# Binder mutations against a VOC domain-containing protein

The target is a VOC domain-containing protein from Halobacteriales.

Target sequence: MSDFDSDHDIYPMPLFPQLTVSNVEESTAWYEALGFDVIYSMPVMAHVRYRKYADVMLVADRSEGDADAETTRGNGVAIYLTVEDEAIDDVAERAEETGADVVAPPHETGWNTRETTVRDPDGYELVFSERTETDRSFEDVMGSSDA

Starting binder: SPEEAARRNAEGVDRLIKAYEKLAQGGDARELLEELASIVRELGEPFVSKNKMILVGVLVLAVKRGYGEDAERFARENLSEENAREILEKVRAQ

The predicted pose of the binder on its target:
């Protein structure tokens, strides 16, 4: 419950994705181990926060159909998170330590960023991104991508 | 029927989760507490007893947004004395 105080006041969130998960307790622990704060949790739902404006709701699957045999979660969606006060290497290390699926280890992109992609227990992909320090302007980077 | 009762309970849980979401997104706290009152009045004390932790979460958000007096009033006016005491104790522990 002290988690409510870790991110200051509650504020209007312009984005608040809700992810249906197979096990809220397991997913909450996974997100917490990856570096999310647990704002509030219970068996049917959890509210976790990576940083200000990067909140996620984890909601229990309450459907009556066959349990997840053919359910695809997060297909075609990736959640991009810009790191703050840490490196994406720290995120990847925590992911490996917890046994998480590191889909893409830390690497440079063609956009003056470094990224790492981690897949949560239900298949939702999180892309953690940081800007690299570079002598190249955004204009220079965009010009080369035309090739 | 048992199937209808389960459906009503699931719908009630969804409404509570929605109240949490709207409050976290900056929705009007007094309006949301009035909706919460409508939900608990409609579904009754057995539903409240089963879903206390969702209610605690909603009320904690209301308190953190500066609506603590409204949250306490909600609990006293719409919940049994026992549930109100237990829920408010958990809210205050935040």

All structures and outcomes described here are computed predictions, and none has been measured experimentally.

## G57S

Binder Gly57, in helix 3, hydrogen-bonds through its backbone to target Tyr40. G57S is predicted to weaken binding relative to the starting design. The model finds no reliable placement for the variant, perhaps because a backbone this close to the target leaves little room for a side chain. The starting design remains the running best.

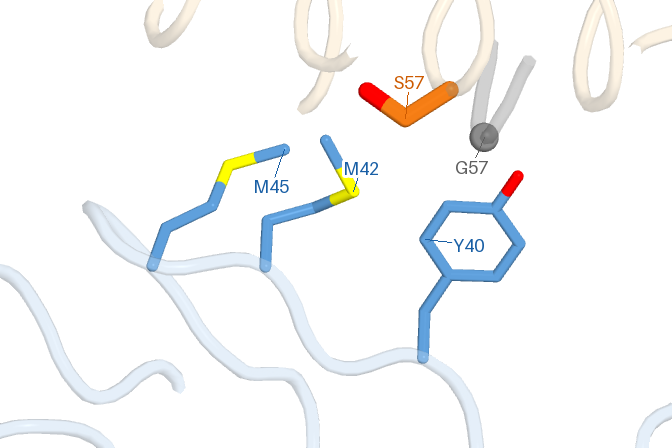
G57S near target Tyr40, Met42 and Met45, with the old residue gray, the new one orange and target residues blue. Each close-up shows one of several predicted models, with close polar atoms joined by dashes; the description keeps to bonds found in a majority of the models.

## Y20Q

Binder Tyr20, in helix 1, lies against target Tyr40, Met45, His47 and Met57 and hydrogen-bonds to His47. Binding-wise, the Y20Q variant is predicted to be severely impaired. Its position on the target becomes uncertain. Glutamine can form hydrogen bonds but probably cannot replace the ring's broad contact with this largely hydrophobic patch, and Tyr20 stays.

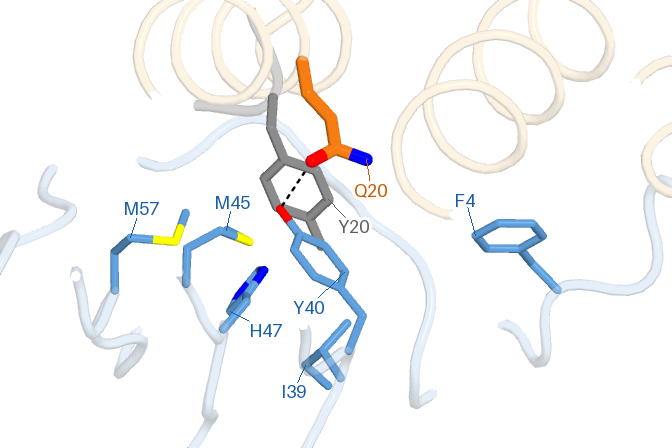
Y20Q with target Tyr40, Met45, His47 and Met57.

## G57R

Arginine replaces binder Gly57, whose backbone bonds to target Tyr40. Following G57R, the modelled complex shows greatly impaired binding. No dependable binding mode emerges, as expected if a long, charged side chain is forced into a tight space. Glycine is retained.

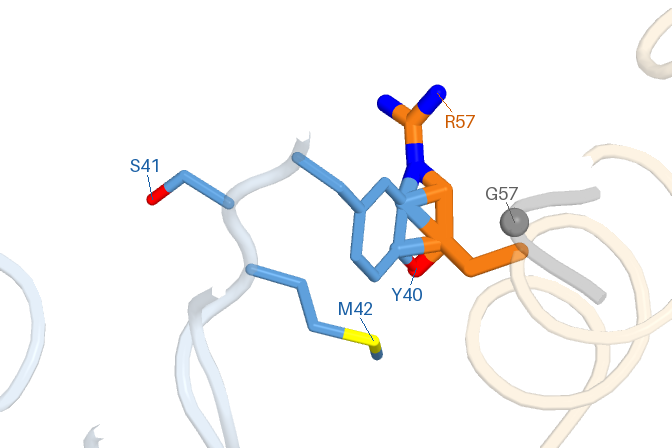
G57R beside target Tyr40, Ser41 and Met42.

## I17D

Binder Ile17, in helix 1, makes only light contact with target Val44, Met45, Met57 and Arg62. Modelling I17D suggests much poorer binding. The variant has no well-defined placement and is dropped. Despite the nearby arginine, these surroundings are mostly nonpolar, so stripping water from a carboxylate here is probably costly.

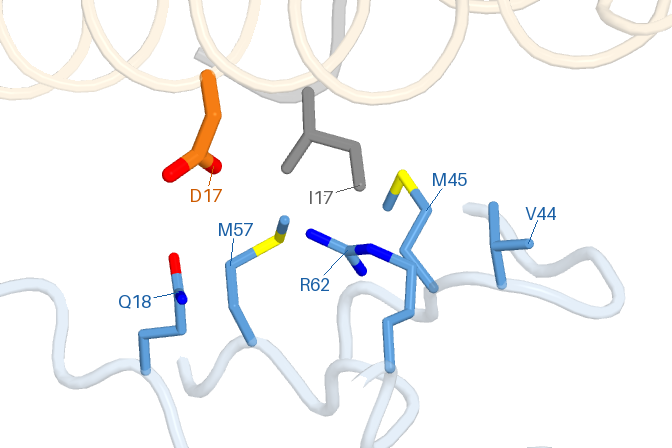
I17D overlaid on the earlier design's pose, with target Val44, Met45, Met57 and Arg62.

## A24I

Binder Ala24, in helix 1, rests on target Phe16. The A24I variant is predicted to bind about as strongly as the running best. Ile24 additionally reaches target Met13 and His47, and other binder residues pick up Pro43 and Val44. However, binder Gln25 loses Phe16, Leu61 loses Ile10, and Met53 loses its backbone bond to Tyr40. Gains and losses may cancel, and the mutation is not kept.

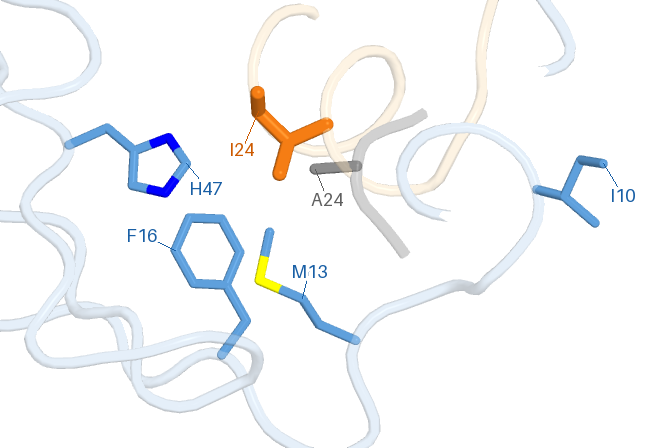
A24I with target Met13, Phe16 and His47.

## G57L

Leucine takes the place of binder Gly57, next to target Tyr40. G57L is predicted to weaken binding, and the model cannot settle on a complex. Small polar, charged and hydrophobic replacements all fare worse than glycine, which points to limited space as the shared problem. Gly57 stays.

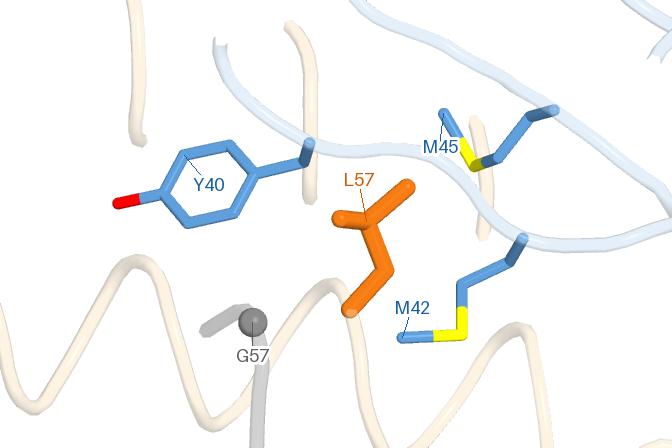
G57L near target Tyr40, Met42 and Met45.

## V60A

Binder Val60, in helix 3, has no persistent contact with the target. In predicted binding, the V60A variant is essentially unchanged. Ala60 also makes no lasting contact, so this side chain seems to contribute little to the interface. The running best keeps valine.

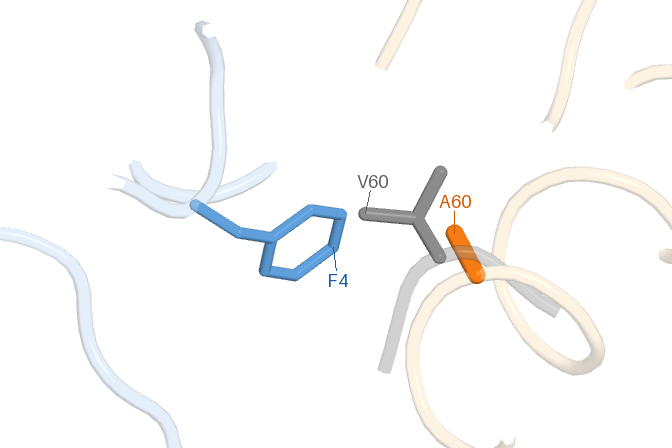
V60A with target Phe4.

## Y20E

Glutamate replaces binder Tyr20, which contacts target Tyr40, Met45, His47 and Met57. Following Y20E, predicted binding falls sharply. The variant cannot be placed reliably and is discarded. As with glutamine, loss of the ring is the likely cause, possibly compounded by a charge among nonpolar neighbors.

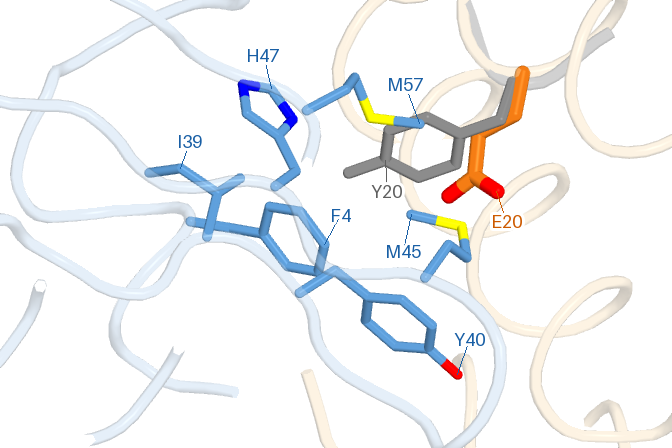
Y20E overlaid on the earlier design's pose, with target Tyr40, Met45, His47 and Met57.

## A10N

Binder Ala10, in helix 1, does not consistently touch the target. Modelling A10N suggests better binding. Asn10 lies against target Arg62 and hydrogen-bonds to its backbone, plausibly adding an anchor at this loop. Elsewhere, binder Val13 gains target Val44, and Tyr20 and Leu23 gain Ile10, while the Gln25–Phe16, Leu61–Ile10 and Met53–Tyr40 binder–target contacts disappear. This variant becomes the running best.

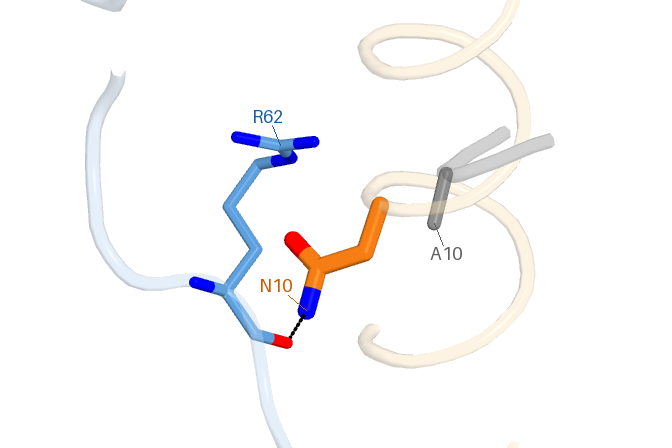
A10N with target Arg62.

## Y20D

In the A10N background, binder Tyr20 contacts target Ile10 as well as Tyr40, Met45, His47 and Met57. The Y20D variant is expected to bind far less strongly than the running best. Again no reliable complex emerges. Short, charged aspartate presumably leaves the ring's space unfilled, so Tyr20 is retained.

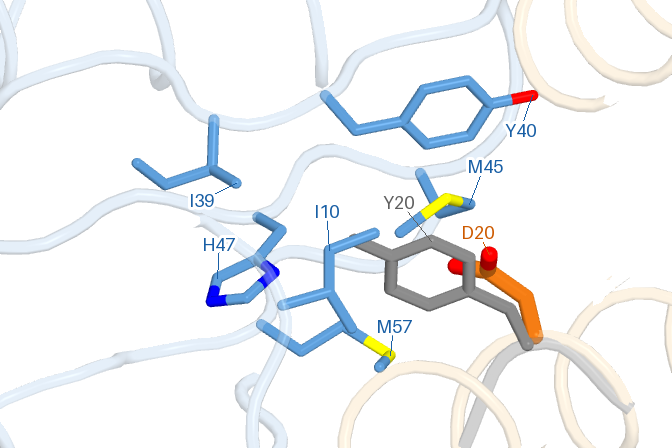
Y20D overlaid on the earlier design's pose, with target Ile10, Tyr40, Met45, His47 and Met57.

## R7K

Binder Arg7, in helix 1, has no stable partner on the target. R7K is predicted to leave binding about as it is. Lys7 touches target Glu64, but the swap preserves the charge, and this peripheral contact apparently adds little. It is not carried forward.

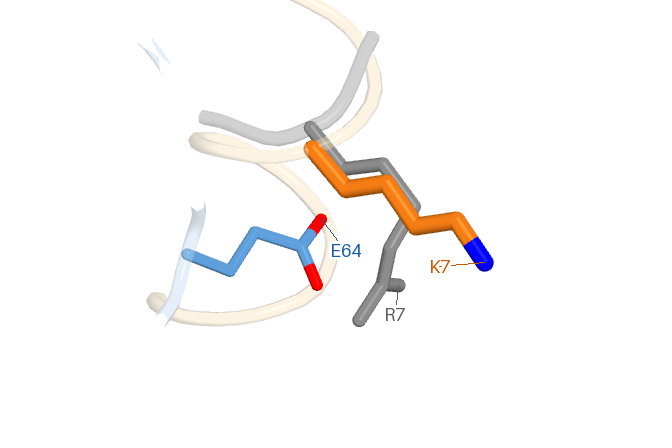
R7K with target Glu64.

## M53T

In the running best, binder Met53 of helix 3 sits against target Pro43. Binding-wise, the M53T variant is predicted to be greatly improved. Thr53 keeps the Pro43 contact, while helix 1 changes partners: binder Tyr20 and Leu23 trade target Ile10 for Phe4, and Glu21 gains Phe16 as Ala24 loses it. A shorter side chain may let the binder seat better, although the local contact alone does not explain the gain. A10N/M53T becomes the running best.

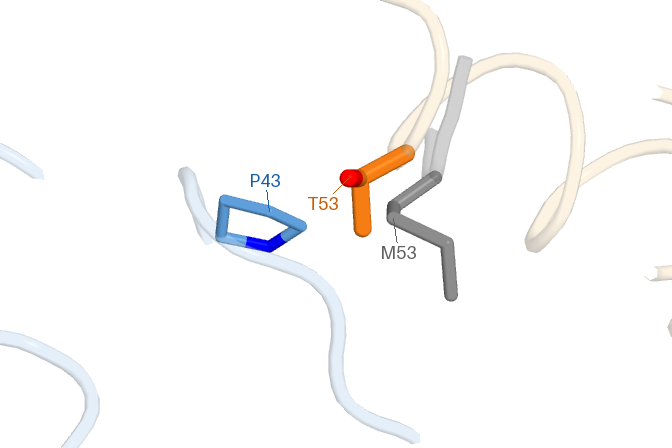
M53T with target Pro43.

## N10D

Binder Asn10 touches target Arg62 and hydrogen-bonds to its backbone. Following N10D, the modelled complex shows strongly impaired binding. Asp10 forms a salt bridge with Arg62 but lacks the backbone bond. Binder Ala24 regains target Phe16 while losing its backbone bond to Tyr11, and Tyr20 and Leu23 lose Phe4. Unlike an amide, a carboxylate cannot donate a hydrogen bond, which may contribute to this wider disturbance. Asn10 stays.

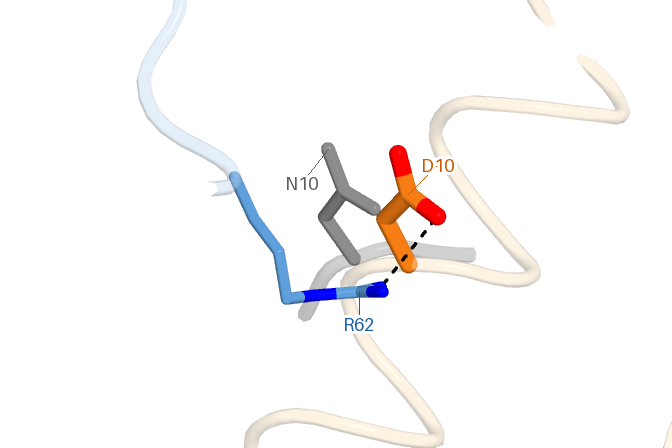
N10D with target Arg62.

## I54V

Binder Ile54, in helix 3, contacts target Met42 and Val44. Modelling I54V suggests better binding. Val54 keeps both partners and adds Pro43, and binder Leu16 now reaches Met42. Binder Gln25 loses target Phe16, and Lys64 loses Phe4 and Asp5. Trimming one carbon probably allows a closer fit to the loop while preserving hydrophobic character. The mutation joins the running best.

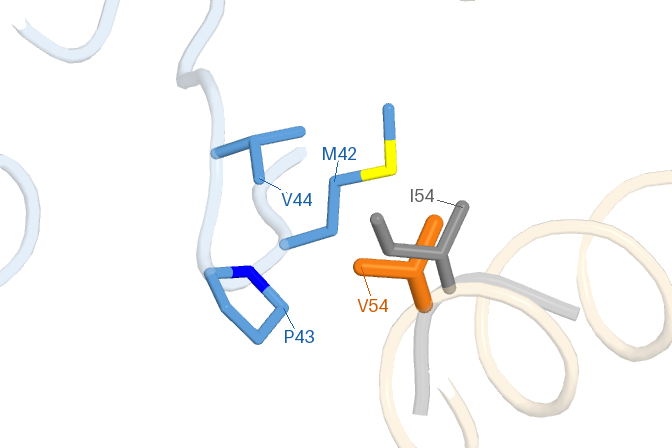
I54V with target Met42, Pro43 and Val44.

## A24Q

Binder Ala24 now forms a backbone-to-backbone hydrogen bond with target Tyr11. The A24Q variant is predicted to bind much less strongly than the running best. Gln24 bonds to the backbone of Met13 instead and touches Met13 and Phe16. Binder Gln25 loses its hold on Met13, and Arg65 loses its salt bridge to target Asp7. Since isoleucine was tolerated in the starting design, size alone is an unlikely explanation; the polar amide or the changed background may matter. Ala24 is kept.

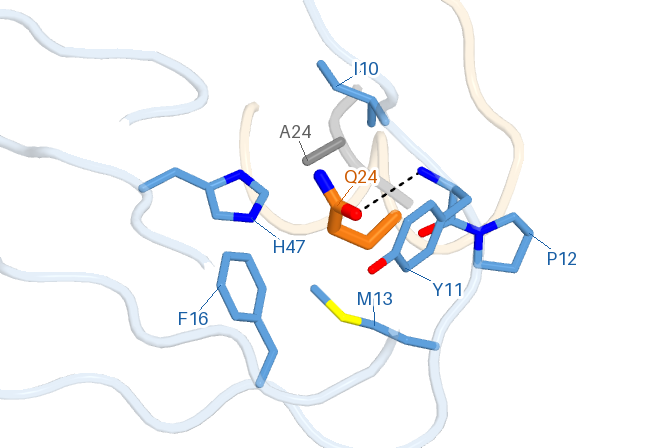
A24Q with target Tyr11, Met13 and Phe16.

## E21F

Binder Glu21, in helix 1, lies against target Phe16 and Met57. E21F is predicted to weaken binding substantially. Phe21 keeps the same partners, and binder Tyr20 and Ala24 regain target Ile10 and Phe16, respectively. However, Ala24 loses its backbone bond to Tyr11 and Gln25 no longer packs against Met13. The rigid ring may displace this end of the helix, and the variant is dropped.

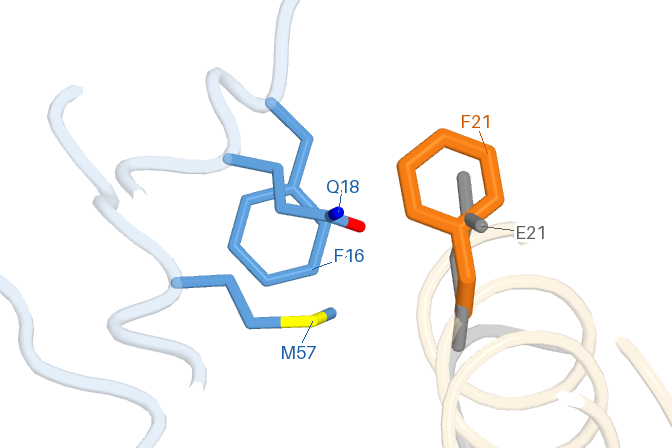
E21F with target Phe16, Gln18 and Met57.

## Final design

The best design overall is A10N/M53T/I54V. It is predicted to bind far better than the starting design, with a confidently modelled interface.

Final binder: SPEEAARRNNEGVDRLIKAYEKLAQGGDARELLEELASIVRELGEPFVSKNKTVLVGVLVLAVKRGYGEDAERFARENLSEENAREILEKVRAQ

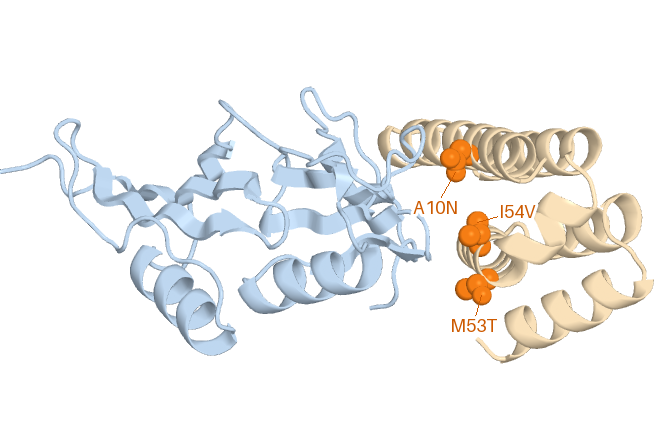
The final complex, with the target pale blue, the binder pale orange and the side chains changed by A10N/M53T/I54V as orange spheres.

## What the predictions favor

The target offers a largely hydrophobic surface to binder helices 1 and 3. On helix 1, the predictions favor tyrosine at position 20, covering target Phe4, Tyr40, Met45 and Met57 and hydrogen-bonding to His47, and nonpolar Ile17 against Met45 and Val59. On helix 3, they favor glycine at 57, with its backbone bonded to target Tyr40, and compact, branched Thr53 and Val54 against the stretch from Met42 to Val44.

Polar contacts frame this core. Binder Asn10 bonds to the backbone of target Arg62, Asp14 and Arg65 form salt bridges with target Arg62 and Asp7, and Ala24 and Gln25 bond to the backbone of target Tyr11 and Met13.

The predictions argue against adding a side chain at binder position 57, replacing Tyr20 with glutamine or an acid, and introducing aspartate at 10 or 17, phenylalanine at 21 or glutamine at 24. Positions 7 and 60 tolerate the modest swaps tried. An added salt bridge or larger side chain does not by itself improve predicted binding, and the favored mutations either supply a hydrogen bond to the target's backbone or trim an existing contact residue.